# Designing a minibinder for a Rathayibacter DUF3515 family protein

The target is a DUF3515 family protein from an unclassified Rathayibacter.

Target sequence: MEAAPTASAVGCAEIVSRLPSDVVGLAERETDAQGTGAWGEPAQVLLRCGVPDPGPSAQCITERDVDWTIDDSDAAVVVATSDGRDPVVEVVLDAGLTGGREILAALAPAVSSVPATRRCS

Starting binder sequence: SNHTLNVELLSVDENGKPIGIQGTMEVDVRKYTDKQFEKLLKQYVKADPKLMKEYLKEFKKLKAAA

Predicted starting complex, target first:
């Protein structure tokens, strides 16, 4: 996987260092790019820190005090992007996964290393 | 401070070779587990294995003294 544009930000280093070794039964895998995380074999959950803000979205959910904008327009994946925090974290979930909210909740402590400056709507 | 070390976050090229220092992070050893610090180094310092080993040694020294 490829590093996001600001993957080298200090906030990304703080987030990545705190990523859990297991997410709802999916084991963490090594990645070859800065500011990234991957879980499962084959990987079903992918994280990139330092992505561009995707802009407003109609779908926003909150899990463990982290707000996420959701893009589920593609049948293959669900894309969750952290909202109101800098750097921005993108999580791509295989659409066949159950427990997407539980997965986001498991990632929330790491993402919370970076403070929120606003909330979803 | 007695509990902090400065970690240089390395820039890498497309082949993983270090091309510079992207930033410096002040790490409070009391706020990181050994595993969390090892993950930080693997993503941001592993392109310079000697520096990675030096940071890990200093982290453990400071943590034992804290």

Every structure and binding effect described here is a computed prediction, not a measurement.

## The binder's second strand and first helix

The first round changes glutamine 22 to histidine on the binder's second strand, where Gln22 hydrogen-bonds to and rests against target Ser8. Does this make a better or a worse binder? A better one, by prediction, and it becomes the running best. His22 keeps the same contacts, perhaps holding them more firmly with its rigid ring. Elsewhere, binder Tyr32 gains a hydrogen bond to target Glu14.

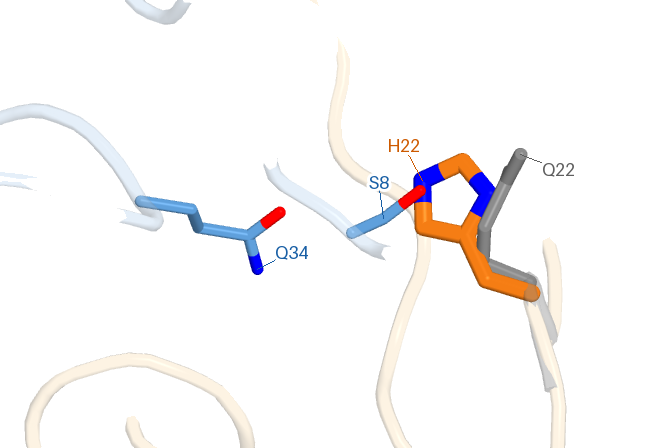
Glutamine 22 to histidine near target Ser8 and Gln34, with the old side chain gray, the new one orange and target residues blue. Only one of the repeated predictions is pictured each time, with dashes for its possible hydrogen bonds; some don't hold up in repeat predictions, and the text doesn't count them.

On the binder's first helix, Tyr44 hydrogen-bonds to the backbone of target Ala7 and Gly35 and lies against Ser8, Ala13 and Gln34. How does changing tyrosine 44 to valine affect the favourability of binding? It drops sharply in the prediction. Val44 only grazes target Ala13 and Gln34, and binder Leu9 loses its packing too. Valine probably leaves a gap that the ring filled, and it has no hydroxyl to reach the backbone.

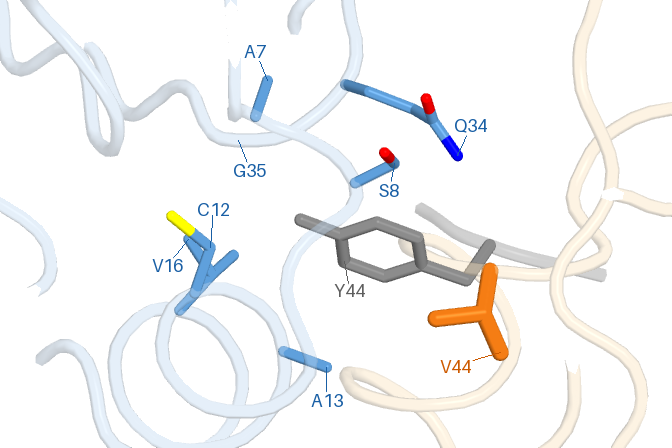
Tyrosine 44 to valine, with target Ala7, Ala13, Gln34 and Gly35.

The next round combines lysine 39 to arginine, leucine 40 to tyrosine and tyrosine 44 to lysine. Besides the Tyr44 contacts, this involves Leu40 packing on target Ala13 and Lys39 engaging target Ser17, the Leu19 backbone and Glu28. Would you expect a destabilised complex? Yes, severely so in the model, which finds no reliable binding arrangement. Crowding and charge near target Ala13 are plausible causes, but no single substitution can be blamed.

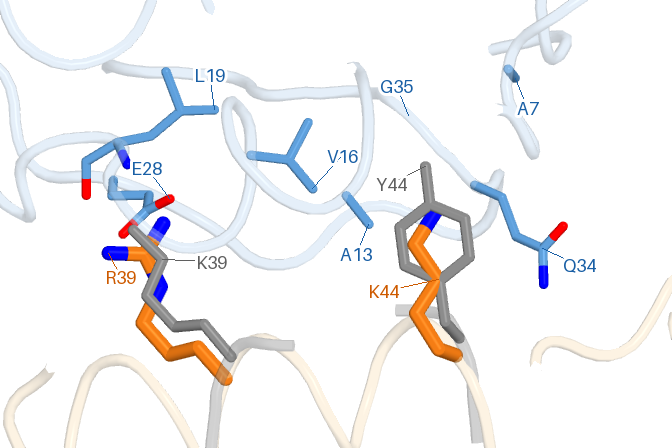
Tyrosine 44 to lysine and lysine 39 to arginine, overlaid on the earlier pose with target Ala13, Leu19, Glu28 and Gln34.

Binder Gln36, on the same helix, lies against target Ser17 and Arg18. Is changing glutamine 36 to serine an improvement? No, it is a large predicted regression. Ser36 hardly reaches Ser17, and binder Lys31 and Tyr32 also lose contacts with Arg18. The longer side chain seems to support this whole corner.

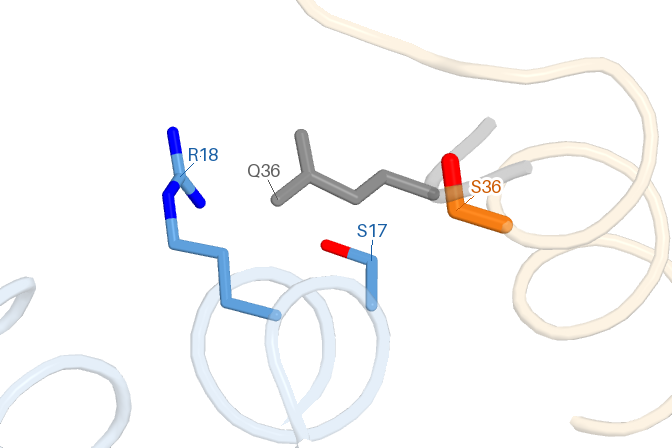
Glutamine 36 to serine, with target Ser17 and Arg18.

Binder Thr24, on the second strand, only brushes target Val10. Does changing threonine 24 to isoleucine outperform the running best? No, predicted binding is on par, so Thr24 stays. Ile24 makes the same faint contact, and both branched side chains suit a strand.

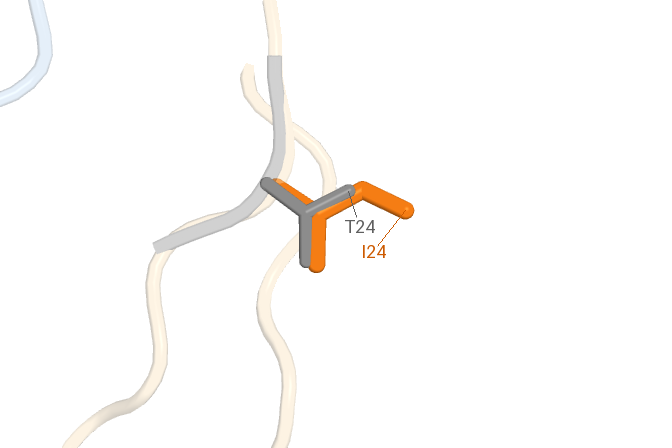
Threonine 24 to isoleucine, with no target residue close enough to draw.

## Around target Arg18 and Gln34

This round changes tyrosine 32 to phenylalanine, glutamine 36 to glutamate and glutamine 43 to lysine. Tyr32, in a binder loop, hydrogen-bonds to target Glu14 and Arg18, while Gln36 touches Ser17 and Arg18. Gln43, on the helix, packs on target Val16 and hydrogen-bonds along Gln34 to Thr36. Is the result a better or a worse binder? A worse one, as modelled. Phe32 and Glu36 touch only Arg18, and Lys43 gives up Val16 and Gly35 while reaching Thr31. Any of these losses could contribute.

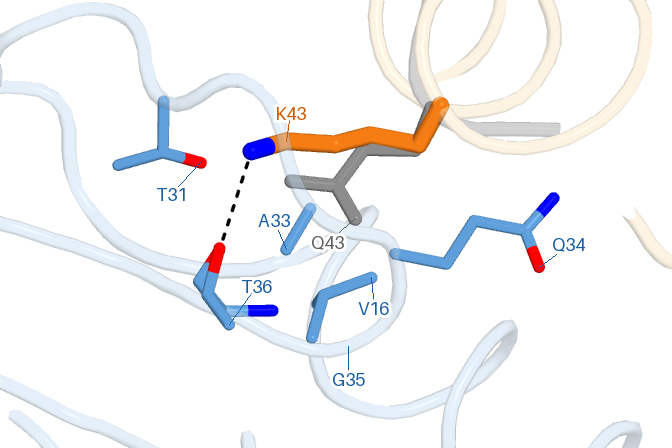
Glutamine 43 to lysine, with target Val16, Thr31, Gln34, Gly35 and Thr36.

The binder's loop residue Lys31 makes a backbone hydrogen bond with target Arg18. What does changing lysine 31 to aspartate do to the favourability of binding? It goes down in the prediction. Asp31 keeps the bond but forms no salt bridge with Arg18, and binder Tyr32 and Gln36 lose contacts. The substitution may shift the loop.

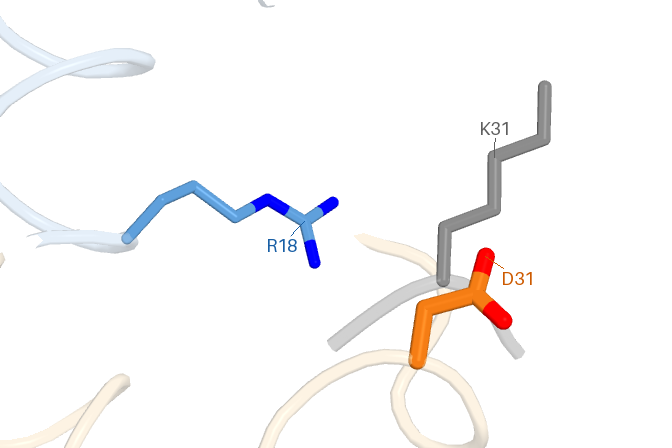
Lysine 31 to aspartate, with target Arg18.

On the binder's first strand, Leu9 nestles against target Val10 and Ala13. Would changing leucine 9 to isoleucine destabilise the complex? Yes, that is the prediction. Ile9 touches target Ser8 instead, and binder Leu40 loses Ala13. Isoleucine is similarly hydrophobic, but branching closer to the backbone probably fits this patch less well.

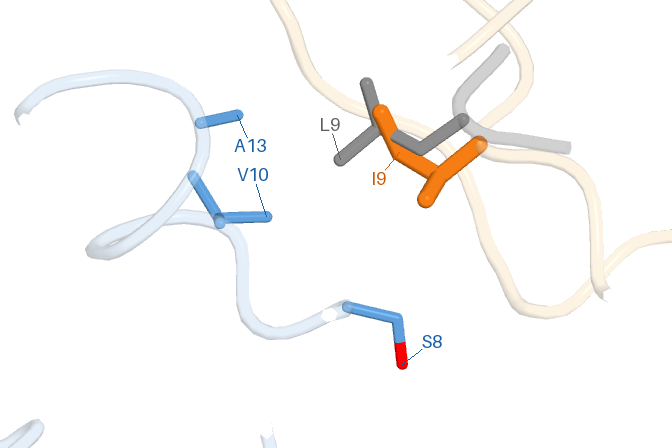
Leucine 9 to isoleucine, with target Ser8, Val10 and Ala13.

Next come serine 11 to lysine, threonine 24 to isoleucine and tyrosine 32 to phenylalanine. Ser11, on the first strand, has no lasting target contact, Thr24 brushes target Val10, and Tyr32 engages Glu14 and Arg18. Does this variant improve binding? Yes, by prediction, and all three substitutions enter the running best. Lys11 and Ile24 add no contacts, while Phe32 packs on Arg18 without tyrosine's hydrogen bonds. Those bonds appear dispensable, but the contacts do not explain the gain, and no substitution can take sole credit.

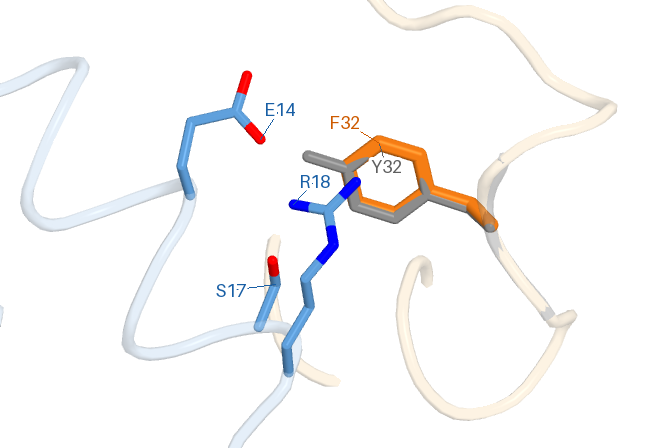
Tyrosine 32 to phenylalanine, with target Glu14, Ser17 and Arg18.

Binder Ile21, on the second strand, makes no persistent contact with the target. Does changing isoleucine 21 to valine beat the running best? No, the two are computed to be on par, and Ile21 stays. Val21 also stays clear of the target, so the lost carbon probably matters little.

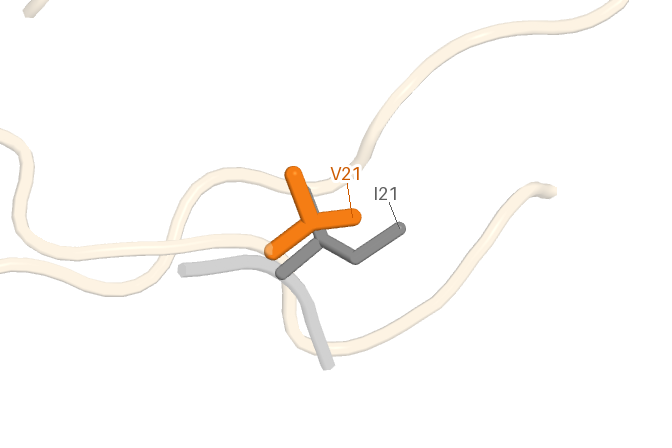
Isoleucine 21 to valine, with no target residue near enough to show.

Binder Gln43 still rests on target Val16 and hydrogen-bonds along Gln34 to Thr36. Does changing glutamine 43 to glutamate make the binder better or worse? Neither, as predicted binding stays comparable, and Gln43 is kept. Glu43 loses the Thr36 bond but retains the other contacts, probably because its shape is so similar.

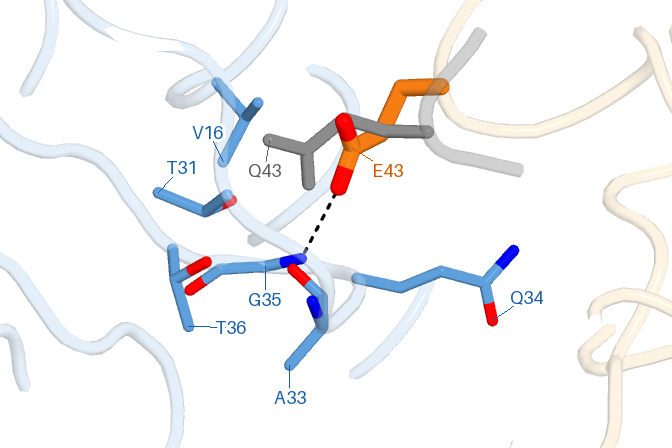
Glutamine 43 to glutamate, with target Val16, Gln34, Gly35 and Thr36.

Another round joins phenylalanine 32 to leucine, lysine 42 to phenylalanine and lysine 46 to phenylalanine. Phe32 packs on target Arg18, Lys42 on the helix forms a salt bridge with target Glu30, and Lys46 in a loop skims target Thr31. How is the favourability of binding affected? It falls steeply in the model. Leu32 moves to Ser17, Phe42 merely leans on Glu30, and Phe46 grazes Gln34. Losing the ring on Arg18 and the salt bridge may both hurt, though their effects cannot be separated.

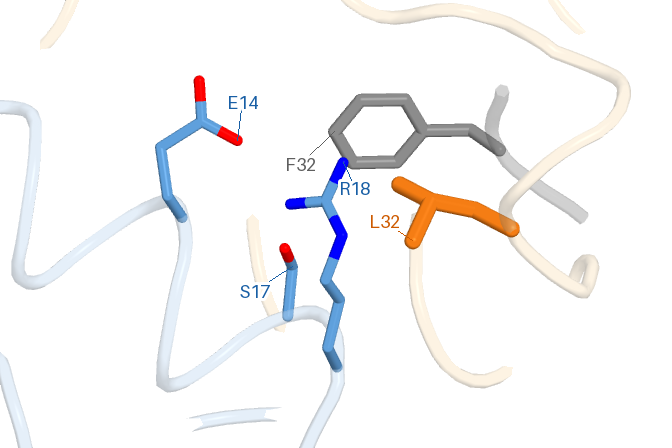
Phenylalanine 32 to leucine, with target Glu14, Ser17 and Arg18.

## Along the target's helix and neighbouring loops

Binder Gly23, on the second strand, scarcely touches target Thr6. Would you expect changing glycine 23 to alanine to destabilise the complex? No, it is predicted to stabilise it, and Ala23 joins the running best. The new residue lightly touches target Thr6 and Val10. Its methyl group may fill a small space while making the strand less flexible.

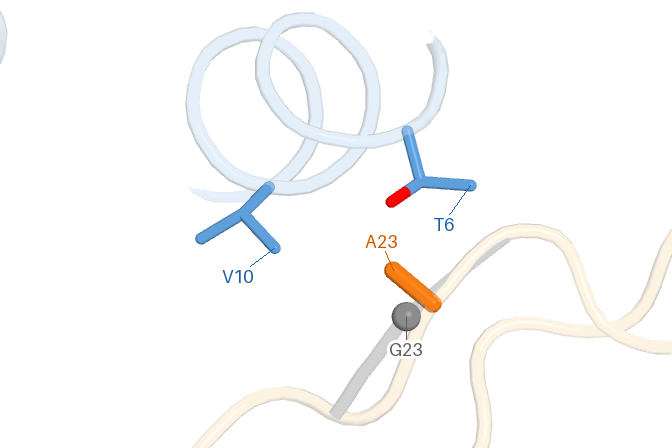
Glycine 23 to alanine, with target Thr6 and Val10.

The following round changes alanine 23 to leucine, lysine 31 to arginine and lysine 39 to proline. Ala23 skims target Thr6 and Val10, Lys31 bonds through its backbone to Arg18, and Lys39 engages Ser17, Leu19 and Glu28. Is this an improvement? No, it is a major predicted regression, with no dependable docked arrangement. Proline tends to disrupt helices and cannot form the Glu28 salt bridge, but the other substitutions may share the blame.

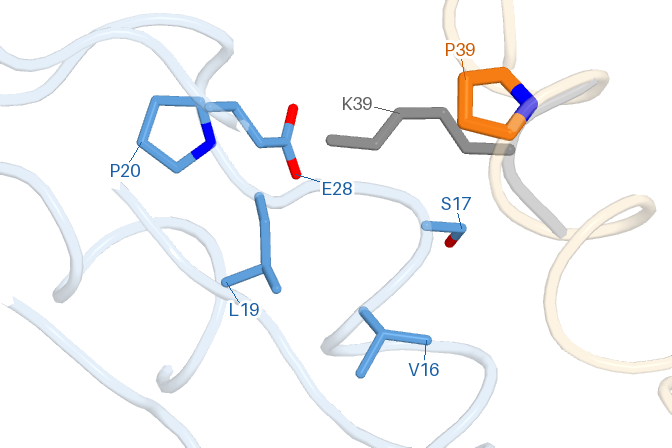
Lysine 39 to proline, overlaid on the earlier pose with target Ser17, Leu19 and Glu28.

Binder Phe32 lies against the positively charged target Arg18. Does changing phenylalanine 32 to aspartate outperform the running best? No, it falls far short in the prediction, even though Asp32 forms a salt bridge with Arg18. Binder His22 also loses target Ala9 and Gln34, turning to Ser8. An exposed charge pair is probably a poor replacement for a broad aromatic face.

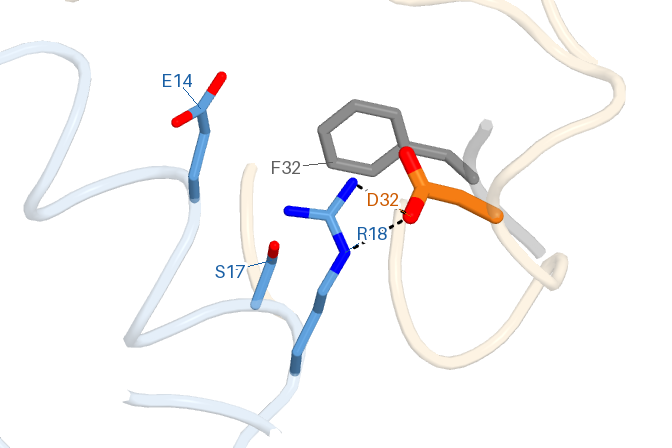
Phenylalanine 32 to aspartate, with target Glu14, Ser17 and Arg18.

Now alanine 23 to leucine is tried alone, where Ala23 lightly meets target Thr6 and Val10. Is the binder better or worse? Much worse, as computed. Leu23 packs on Val10, but binder Leu9 loses target Ala13, and His22 loses Ala9 and Gln34. The space seems to fit a methyl group, while leucine pushes its neighbours out of place.

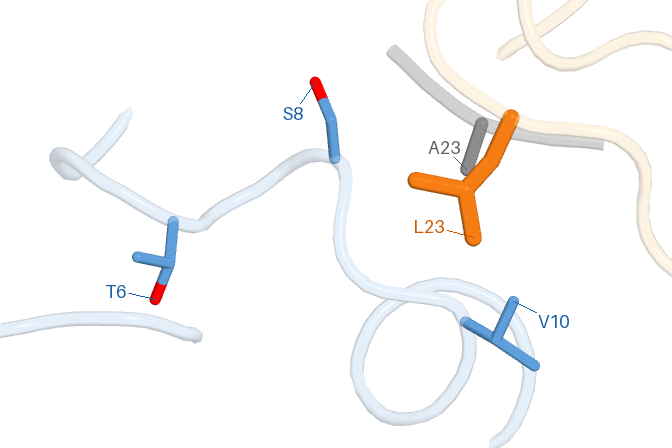
Alanine 23 to leucine, with target Thr6, Ser8 and Val10.

Binder Leu10, on the first strand, makes a backbone hydrogen bond with target Gln34. How does changing leucine 10 to serine affect the favourability of binding? The prediction shows a large drop. Ser10 keeps the bond, yet binder Leu9 loses target Ala13 and His22 again turns to Ser8. The leucine side chain may help hold the binder's strands in position.

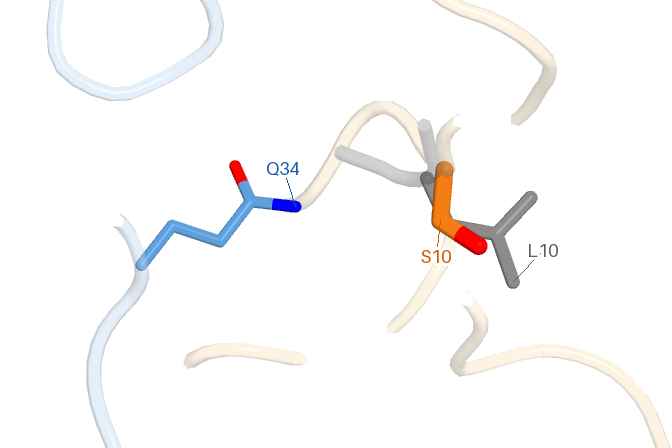
Leucine 10 to serine, with target Gln34.

Binder Leu40 packs from the helix onto target Ala13. Would changing leucine 40 to histidine destabilise the complex? Yes, greatly, according to the model. His40 makes only glancing contact with target Ala13 and Ser17, and binder Gln43 loses its bond to Gln34. A flat, polar ring probably suits this nonpolar spot poorly.

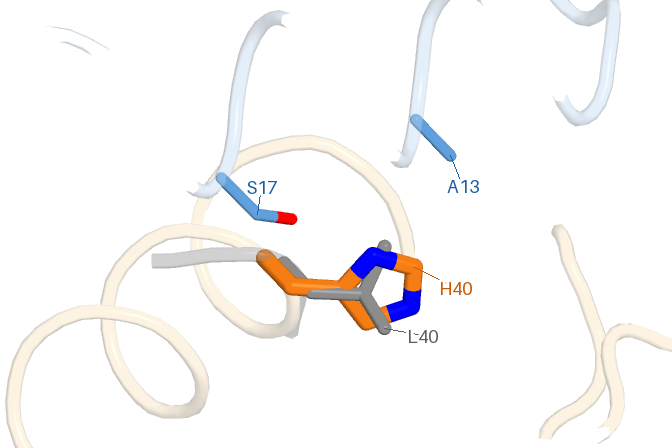
Leucine 40 to histidine, with target Ala13 and Ser17.

The binder's loop residue Lys46 just reaches target Thr31. Does changing lysine 46 to leucine improve binding? No, predicted binding is far worse. Leu46 grazes target Gln34, and binder His22 again trades Ala9 and Gln34 for Ser8. Such faint local contacts do not explain so large a loss, although the charge may help near target Glu30.

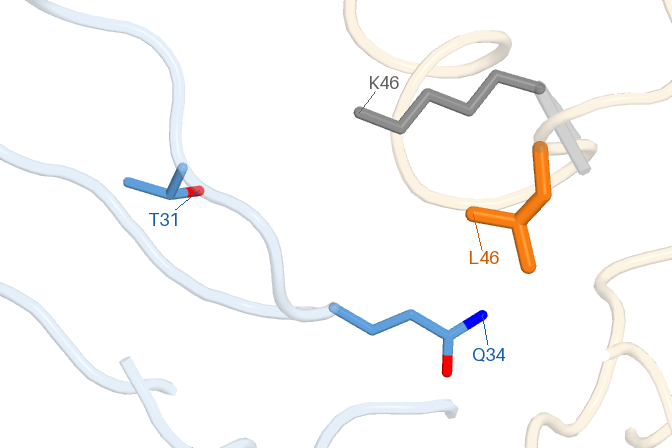
Lysine 46 to leucine, with target Thr31 and Gln34.

## The complete interface

The best design overall carries serine 11 to lysine, glutamine 22 to histidine, glycine 23 to alanine, threonine 24 to isoleucine and tyrosine 32 to phenylalanine. It is predicted to bind far better than the start, with a confidently modelled interface.

Final binder sequence: SNHTLNVELLKVDENGKPIGIHAIMEVDVRKFTDKQFEKLLKQYVKADPKLMKEYLKEFKKLKAAA

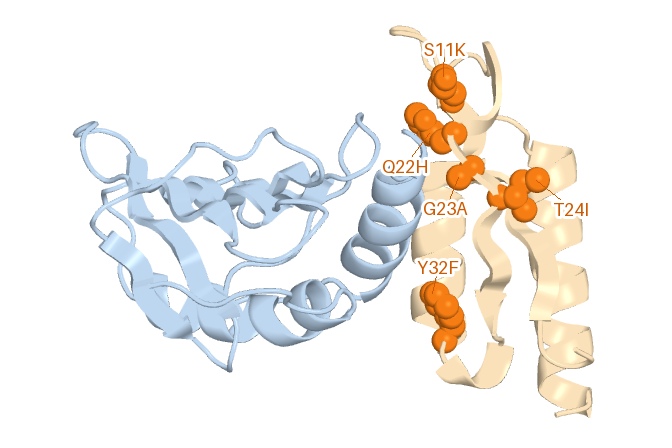
The final complex, with the target pale blue, the binder pale orange and side chains that differ from the start as orange spheres.

The predictions favor close hydrophobic packing over target Val10 and Ala13, supplied by binder Leu9, Met25, Leu40 and Tyr44, with Tyr44 also bonding to the target backbone. Nearby, they favor histidine at binder position 22 and a side chain as small as alanine at 23. Around target Ser17 and Arg18, they favor an aromatic ring at binder position 32 and glutamine's reach at 36.

Along the target's loops, glutamine or glutamate serves at binder position 43. Binder Lys39 and Lys42 pair with target Glu28 and Glu30, though neither is tested alone. Binder Leu10, Lys31 and Lys46 are worth keeping despite their limited side-chain contact with the target.

The predictions argue against shrinking binder residues 36 or 44, putting a bulky residue at 23, reshaping Leu9, placing polar residues at 10 or 40, and trading the ring at 32 for a salt bridge.